The target is a DUF4926 domain-containing protein.

Target sequence: MEFNQYDVVKVLEIHNPEKLKGCGSGIGYSSPKIGDIGTIVEIYTDPFLGYDIECSDEQGITKWLTTFQPSEIKMELV

Starting nanobody, numbered sequentially rather than by an antibody scheme: QVQLVESGGGLVQAGGSLRLSCAASGATSSLKYMTWFRQAPGKEREFVAAVKTSGGRTTYLPSVKGRFTISRDNAKNTVYLQMSSLKPEDTAVYYCGGFIRPTWSEGDENSYWGQGTQVTVSS

All structures and binding effects described here are computed predictions, and none has been measured.

Q: What does p.Arg57Tyr + p.Pro102Val + p.Ser105Asp do to the starting binder?

A: It is predicted to stabilize the complex, and this variant becomes the current lead. In CDR2, binder Tyr57 trades arginine's salt bridge with target Glu54 for packing against Glu54 and Leu65 and a hydrogen bond to Thr62. In CDR3, Val102 keeps proline's backbone hydrogen bonding with target Thr67 and touches Thr66 in place of Asp52. Binder Asp105, like serine, only grazes target Lys19, while binder Lys32 loses its salt bridge to target Glu42. The mutations arrive together, so none can take sole credit.

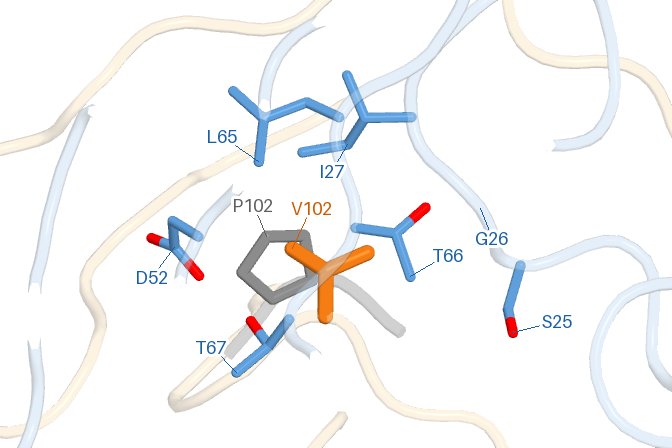
Binder p.Pro102Val near target Ile27, Leu65, Thr66 and Thr67, with the old side chain gray, the new one orange and target residues blue. Only one of the repeated predictions is pictured each time, with dashes for its possible hydrogen bonds; the text goes by what most predictions agree on, which may be fewer bonds.

Q: What comes of adding a hydroxyl to the current lead with p.Phe99Tyr?

A: The variant is predicted to bind better and takes over as the current lead. Binder Phe99 rests against target Ser25 and Ile27. Tyrosine keeps the Ile27 contact, lies against target Gly26 and hydrogen-bonds to its backbone. Glycine leaves its backbone accessible, so the hydroxyl plausibly helps anchor this loop. Elsewhere, binder Trp104 gains a hydrogen bond to target Thr66, and binder Tyr33 loses its bond to target Asp52.

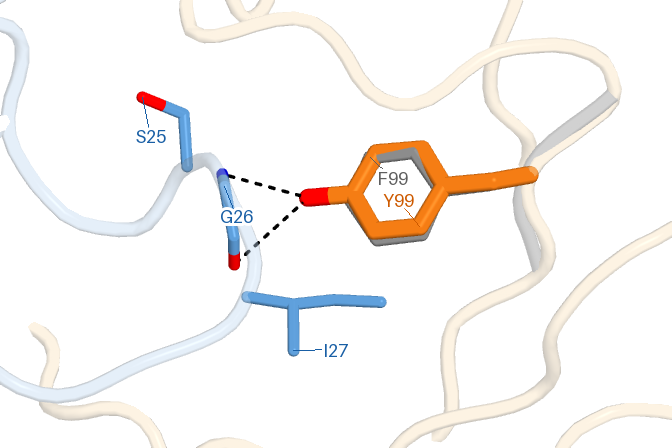
Binder p.Phe99Tyr beside target Ser25, Gly26 and Ile27.

Q: How does p.Arg101Asn fare?

A: It is predicted to destabilize the complex greatly and is dropped. Binder Arg101 lies along target Tyr44 and Thr67 and hydrogen-bonds to the backbone of Asp46. Asparagine makes no lasting contact, probably because it is too short to reach this patch.

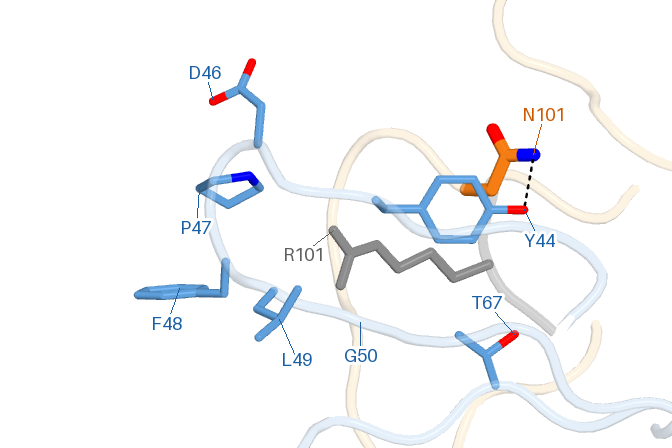
Binder p.Arg101Asn with target Tyr44, Asp46 and Thr67.

Q: What happens with p.Tyr57Gln + p.Arg101Leu + p.Asp105Pro?

A: This design is predicted to bind much worse, so the current lead stays. Binder Gln57 loses tyrosine's hold on target Glu54, Thr62 and Leu65. Binder Leu101 reaches target Tyr44 and Phe48, but its side chain cannot hydrogen-bond to Asp46. Proline removes the salt bridge that binder Asp105 makes with target Lys19 in the current lead. Any of these losses could contribute.

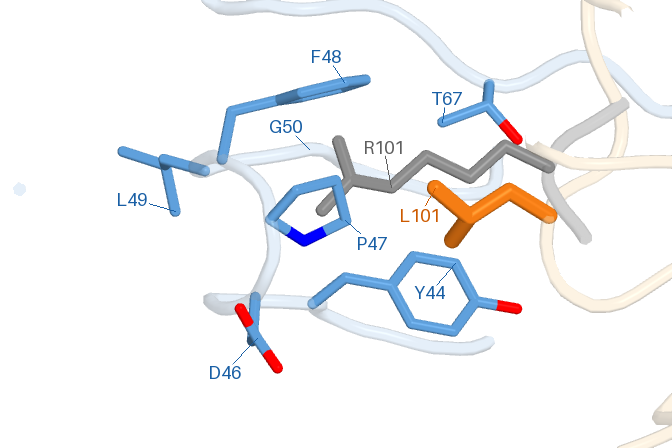
Binder p.Arg101Leu with target Tyr44, Asp46, Phe48 and Thr67.

Q: What is the effect of p.Ile100Leu?

A: Predicted binding is essentially unchanged, and the mutation is not kept. Binder Ile100 only brushes target Tyr44, and leucine finds no consistent partner. Exchanging similar side chains at the margin of the interface seems to matter little.

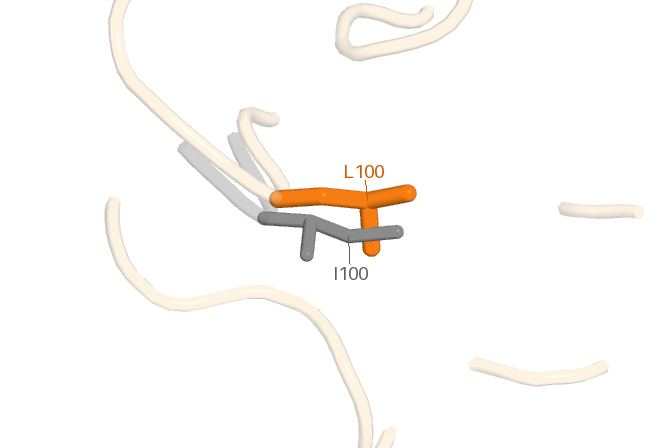
Binder p.Ile100Leu, with no target residue near enough to draw.

Q: How does the complex respond to p.Lys32Met + p.Thr59Asn + p.Val102Tyr?

A: The set is predicted to destabilize it severely and is discarded. In the current lead, binder Lys32 touches target Tyr44, binder Thr59 hydrogen-bonds to target Thr62, and binder Val102 nestles among target Gly26, Ile27, Leu65 and Thr66. A tyrosine might crowd that last site, but the variant cannot be placed reliably, so its contacts are unknown.

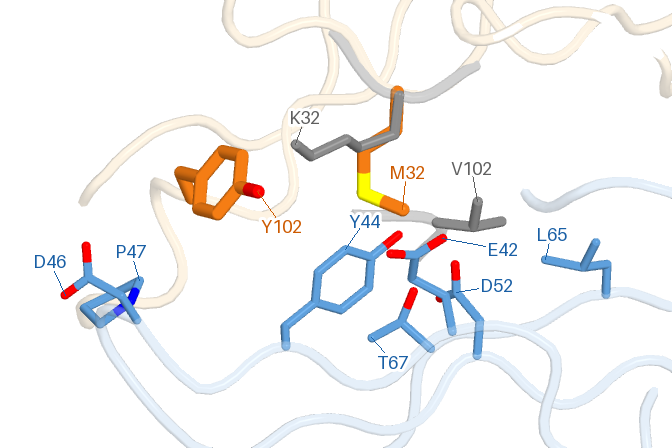
Binder p.Val102Tyr + p.Lys32Met, laid onto the earlier design's pose, near target Tyr44, Asp52, Leu65 and Thr67.

Q: What about p.Tyr99Asp + p.Ile100Asn + p.Glu106Thr?

A: The variant is predicted to bind far worse and is set aside. Binder Asp99 loses tyrosine's contacts with target Gly26 and Ile27, binder Asn100 holds on to nothing, and binder Thr106 merely skims target Glu18. The nanobody also shifts on the target. Losing the ring at 99 is a reasonable suspect, since the other replaced residues hardly engage the target, but this round does not isolate it.

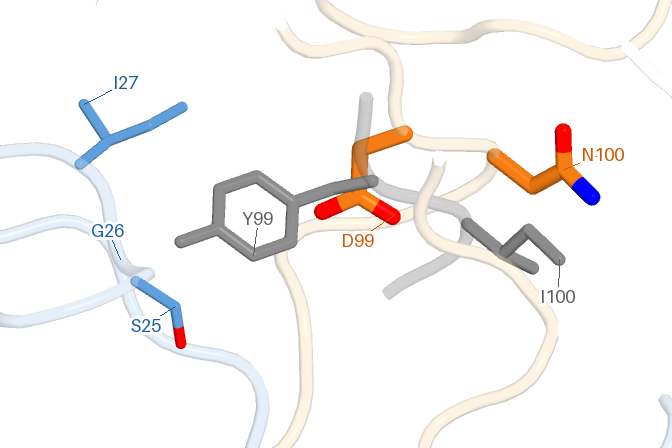
Binder p.Tyr99Asp + p.Ile100Asn beside target Ser25, Gly26 and Ile27.

Q: Where does p.Tyr33Met + p.Tyr57Met + p.Glu106Gln take the design?

A: It is predicted to bind much worse than the current lead, which stands. Binder Tyr33 and Tyr57 both press on target Leu65, with the former also meeting target Ile27 and the latter bonding to target Thr62. Methionine is hydrophobic but offers neither ring nor hydroxyl. Binder Glu106 has little contact to lose. No dependable arrangement emerges for the variant, leaving the cause uncertain.

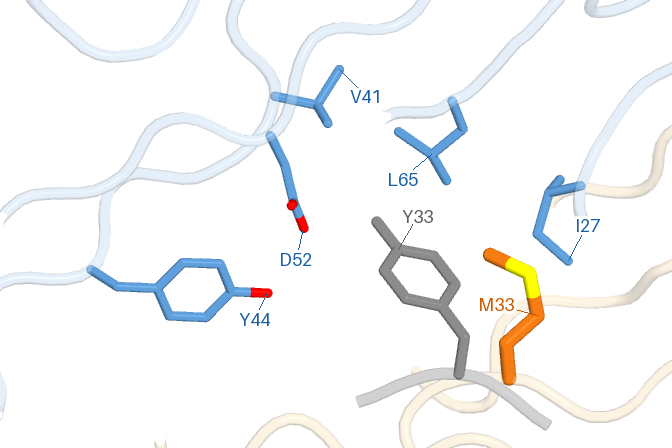
Binder p.Tyr33Met with target Ile27, Asp52 and Leu65.

Q: What follows from p.Tyr33Glu + p.Val102Leu + p.Thr103Ser?

A: Together they are predicted to destabilize the complex sharply, and none is kept. Binder Tyr33 and Val102 normally cover target Ile27 and Leu65, while binder Thr103 pairs backbone to backbone with target Gly26. Glutamate would put a charge against that hydrophobic surface, which may be costly, although the modelled placement is too uncertain to confirm this.

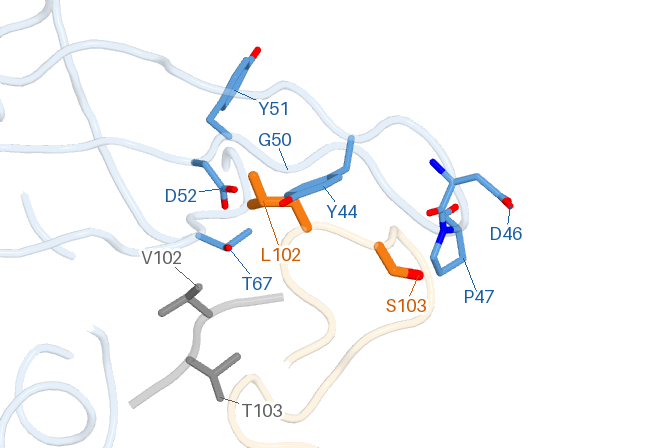
Binder p.Val102Leu + p.Thr103Ser, laid onto the earlier design's pose, near target Tyr44, Asp52 and Thr67.

Q: How does p.Ala50Asn + p.Arg101Lys + p.Glu106Arg compare with the current lead?

A: It is predicted to bind far worse and goes no further. The small binder Ala50 sits against target Ile27, where a larger polar group may fit poorly. Lysine keeps the charge of binder Arg101 but lacks its flat guanidinium group, and binder position 106 reverses charge. Without a trustworthy structure, these possibilities cannot be weighed.

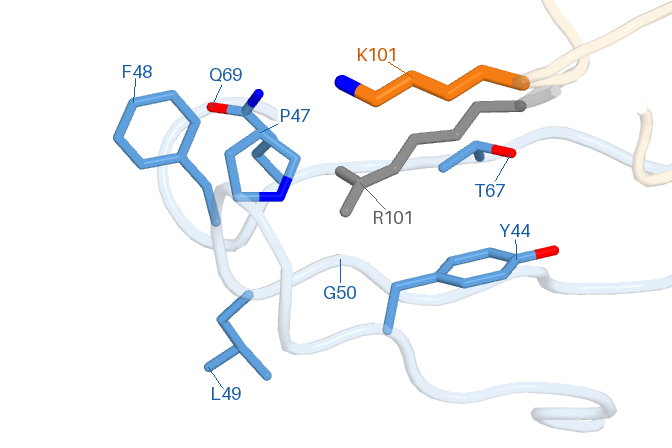
Binder p.Arg101Lys with target Tyr44, Phe48 and Thr67.

Q: What does p.Tyr99Ile + p.Arg101Trp + p.Val102Arg do?

A: This combination is predicted to destabilize the complex and is not adopted. Binder Trp101 spreads over target Tyr44, Phe48, Gly50 and Thr67 and hydrogen-bonds to the Phe48 backbone. However, binder Ile99 retains only target Ile27, and binder Arg102 gives up valine's hydrophobic packing and its backbone pairing with target Thr67. Those losses appear to outweigh whatever tryptophan offers.

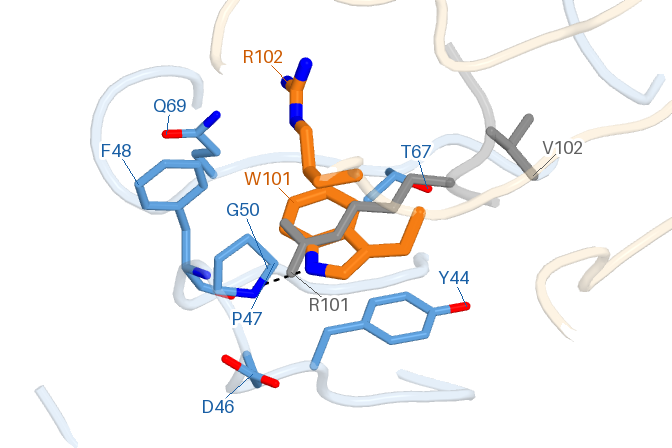
Binder p.Arg101Trp + p.Val102Arg with target Tyr44, Phe48, Gly50 and Thr67.

Q: What is the result of p.Tyr33Phe + p.Tyr99Lys + p.Trp104Tyr?

A: The design is predicted to bind much worse, leaving the current lead in place. Binder Phe33 preserves the packing on target Ile27 and Leu65, whereas binder Lys99 touches Ile27 but loses the bond to target Gly26. Binder Tyr104 leaves tryptophan's site among target Leu20, Ser25, Gly26, Pro32 and Thr66, and rests on Gln69 instead. The contacts point toward the CDR3 mutations without separating them.

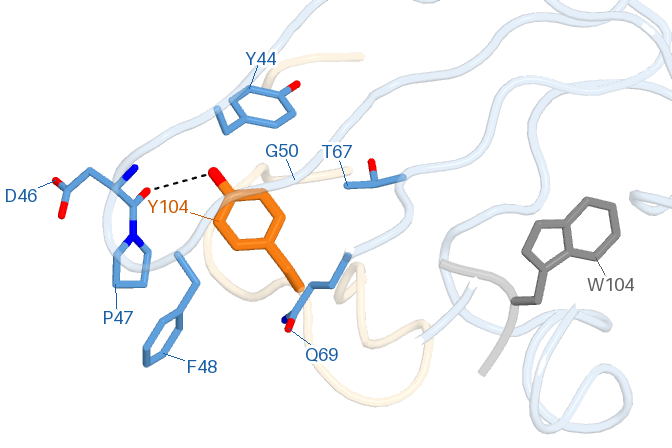
Binder p.Trp104Tyr, with the old binder laid onto the new pose, near target Phe48, Thr67 and Gln69.

Q: How does a round with p.Tyr33Ile + p.Tyr57Arg + p.Thr103Val turn out?

A: These mutations are predicted to destabilize the complex strongly and are left behind. They remove the binder's tyrosine rings from target Leu65 and alter the residue whose backbone pairs with target Gly26. Binder Arg57 forms a salt bridge in the starting design, so arginine can be accommodated there. This variant has no clear binding geometry from which to read an explanation.

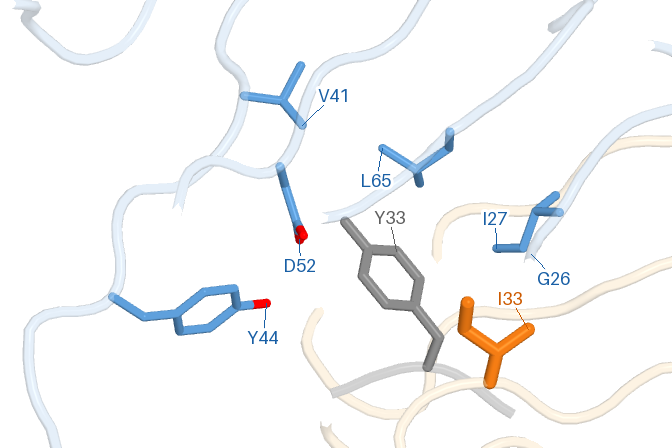
Binder p.Tyr33Ile with target Ile27, Val41 and Leu65.

Q: What does p.Trp104Tyr do on its own?

A: It is predicted to bind about as well as the current lead, which keeps its tryptophan. Binder Tyr104 still meets target Leu20 and Thr66. It exchanges target Ser25, Gly26 and Pro32 for Lys19, Phe68 and Glu72, and hydrogen-bonds to the backbone of target His15. The new contacts seem to compensate, suggesting that this mutation alone does not explain the large predicted loss when it accompanies p.Tyr33Phe + p.Tyr99Lys.

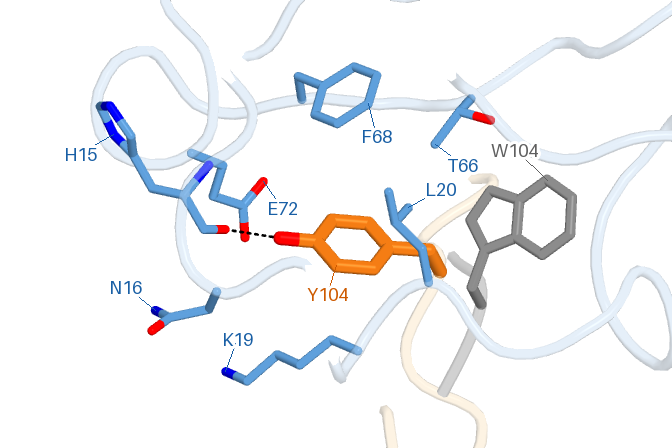
Binder p.Trp104Tyr with target His15, Lys19, Leu20, Thr66 and Phe68.

Q: What happens when the binder carries p.Thr59Lys?

A: It is predicted to bind far worse, so threonine stays. Binder Thr59 sits against target Thr62 and hydrogen-bonds to its backbone and side chain. A long, charged lysine probably cannot reproduce that close polar fit, though the variant settles into no convincing position in which to check.

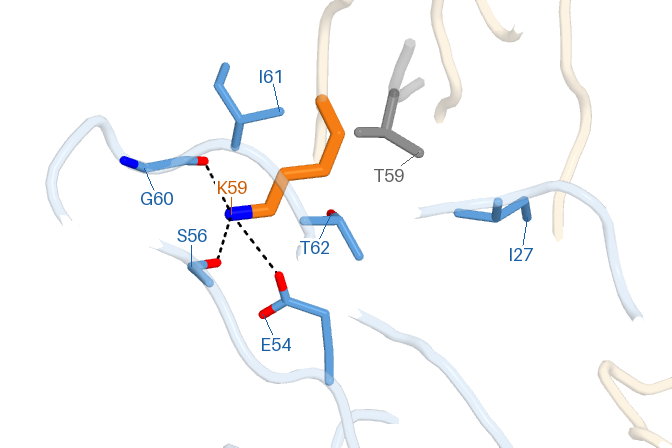
Binder p.Thr59Lys near target Glu54, Ile61 and Thr62.

Q: How does p.Ile100Tyr affect the complex?

A: The mutation is predicted to destabilize it and is dropped. Either side chain only grazes target Tyr44, so direct contacts do not explain the difference. Neighboring binder Tyr99 does lose its packing and hydrogen bond with target Gly26, hinting that the bulkier residue disturbs CDR3 in a way leucine does not.

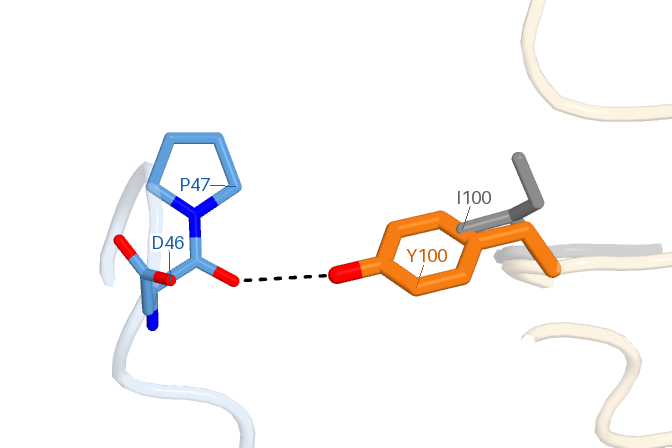
Binder p.Ile100Tyr near target Asp46 and Pro47.

Q: What comes of p.Tyr57Ser?

A: The variant is predicted to bind much worse, and tyrosine is retained. Binder Ser57 keeps neither the packing on target Glu54 and Leu65 nor the hydrogen bond to Thr62. Binder Tyr99 also lets go of target Gly26. A hydroxyl alone seems insufficient at 57, where the ring likely supplies both reach and packing surface.

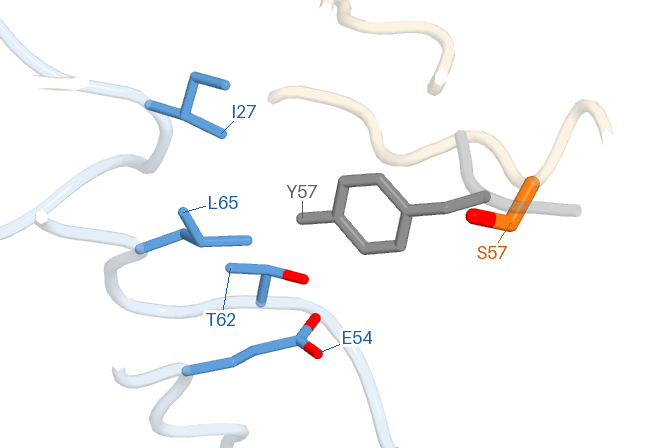
Binder p.Tyr57Ser with target Glu54, Thr62 and Leu65.

Q: What is the effect of p.Tyr33Thr + p.Thr35Ile + p.Arg101Ser?

A: The set is predicted to destabilize the complex greatly and is not carried forward. Binder Tyr33 and Thr35 both touch target Ile27, so these mutations reshape its surroundings. Serine at binder position 101, like asparagine, is probably too short for target Tyr44 and Asp46. This reasoning rests on the old contacts, because the variant's placement is unresolved.

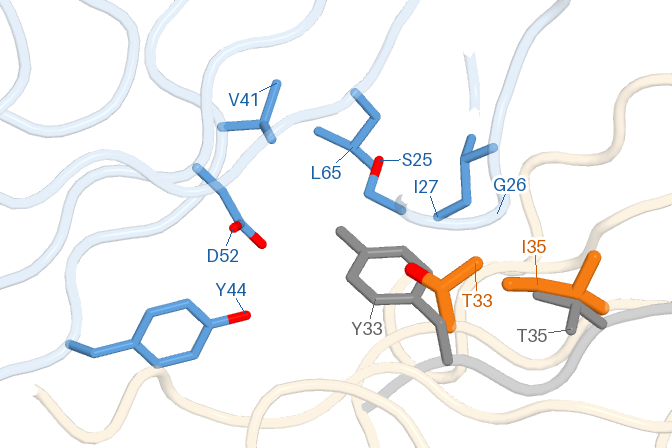
Binder p.Tyr33Thr + p.Thr35Ile with target Gly26, Ile27 and Leu65.

Q: How does p.Lys32Arg + p.Tyr99Phe + p.Arg101Leu fare?

A: It is predicted to bind worse, and the current lead holds. Binder Arg32 keeps lysine's contact with target Tyr44 and adds a hydrogen bond to the Asp46 backbone, perhaps partly covering for binder Leu101, which touches only target Thr67. Binder Phe99 rests on target Ser25 and loses the bond to Gly26, consistent with the earlier preference for tyrosine.

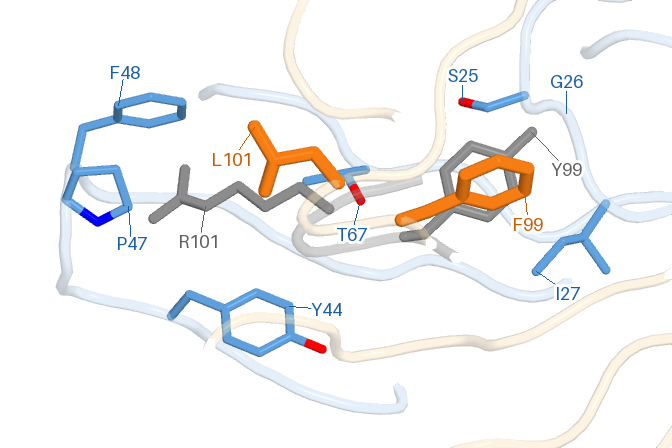
Binder p.Arg101Leu + p.Tyr99Phe with target Ser25, Gly26, Tyr44 and Thr67.

The best design overall comes from the second round and carries p.Arg57Tyr + p.Phe99Tyr + p.Pro102Val + p.Ser105Asp. It is predicted to bind far better than the starting nanobody, and its interface is modelled with confidence.

Its sequence: QVQLVESGGGLVQAGGSLRLSCAASGATSSLKYMTWFRQAPGKEREFVAAVKTSGGYTTYLPSVKGRFTISRDNAKNTVYLQMSSLKPEDTAVYYCGGYIRVTWDEGDENSYWGQGTQVTVSS

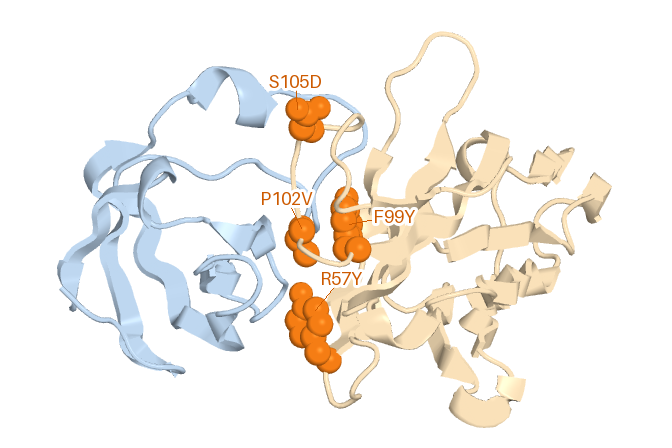
The whole final complex, with the target pale blue, the binder pale orange and side chains that differ from the start as orange spheres.

The predictions favor a binder that surrounds target Ile27 and Leu65 with uncharged, often aromatic side chains and hydrogen-bonds to exposed target backbone. Single mutations give the clearest guidance. They favor tyrosine at binder position 99 for target Gly26 and Ile27, tyrosine at 57 for target Glu54, Thr62 and Leu65, a compact threonine at 59 for target Thr62, and a long arginine at 101 for target Tyr44, Asp46 and Thr67. Binder position 104 accepts either tryptophan or tyrosine against target Leu20 and Thr66.

The favored design also places binder Tyr33, Thr35, Phe47, Ala50 and Val102 around target Ile27, with the backbones of binder Val102 and Thr103 pairing with target Thr67 and Gly26, respectively. Salt bridges join binder Lys52 to target Glu42 and binder Asp105 to target Lys19. None of these positions is mutated alone, so their individual needs are less certain.

The predictions argue against short polar side chains at binder positions 57 and 101, lysine at 59, tyrosine at 100 and loss of the hydroxyl-bearing ring at 99. More tentatively, they discourage nonaromatic residues at 33 and side chains larger than valine at 102.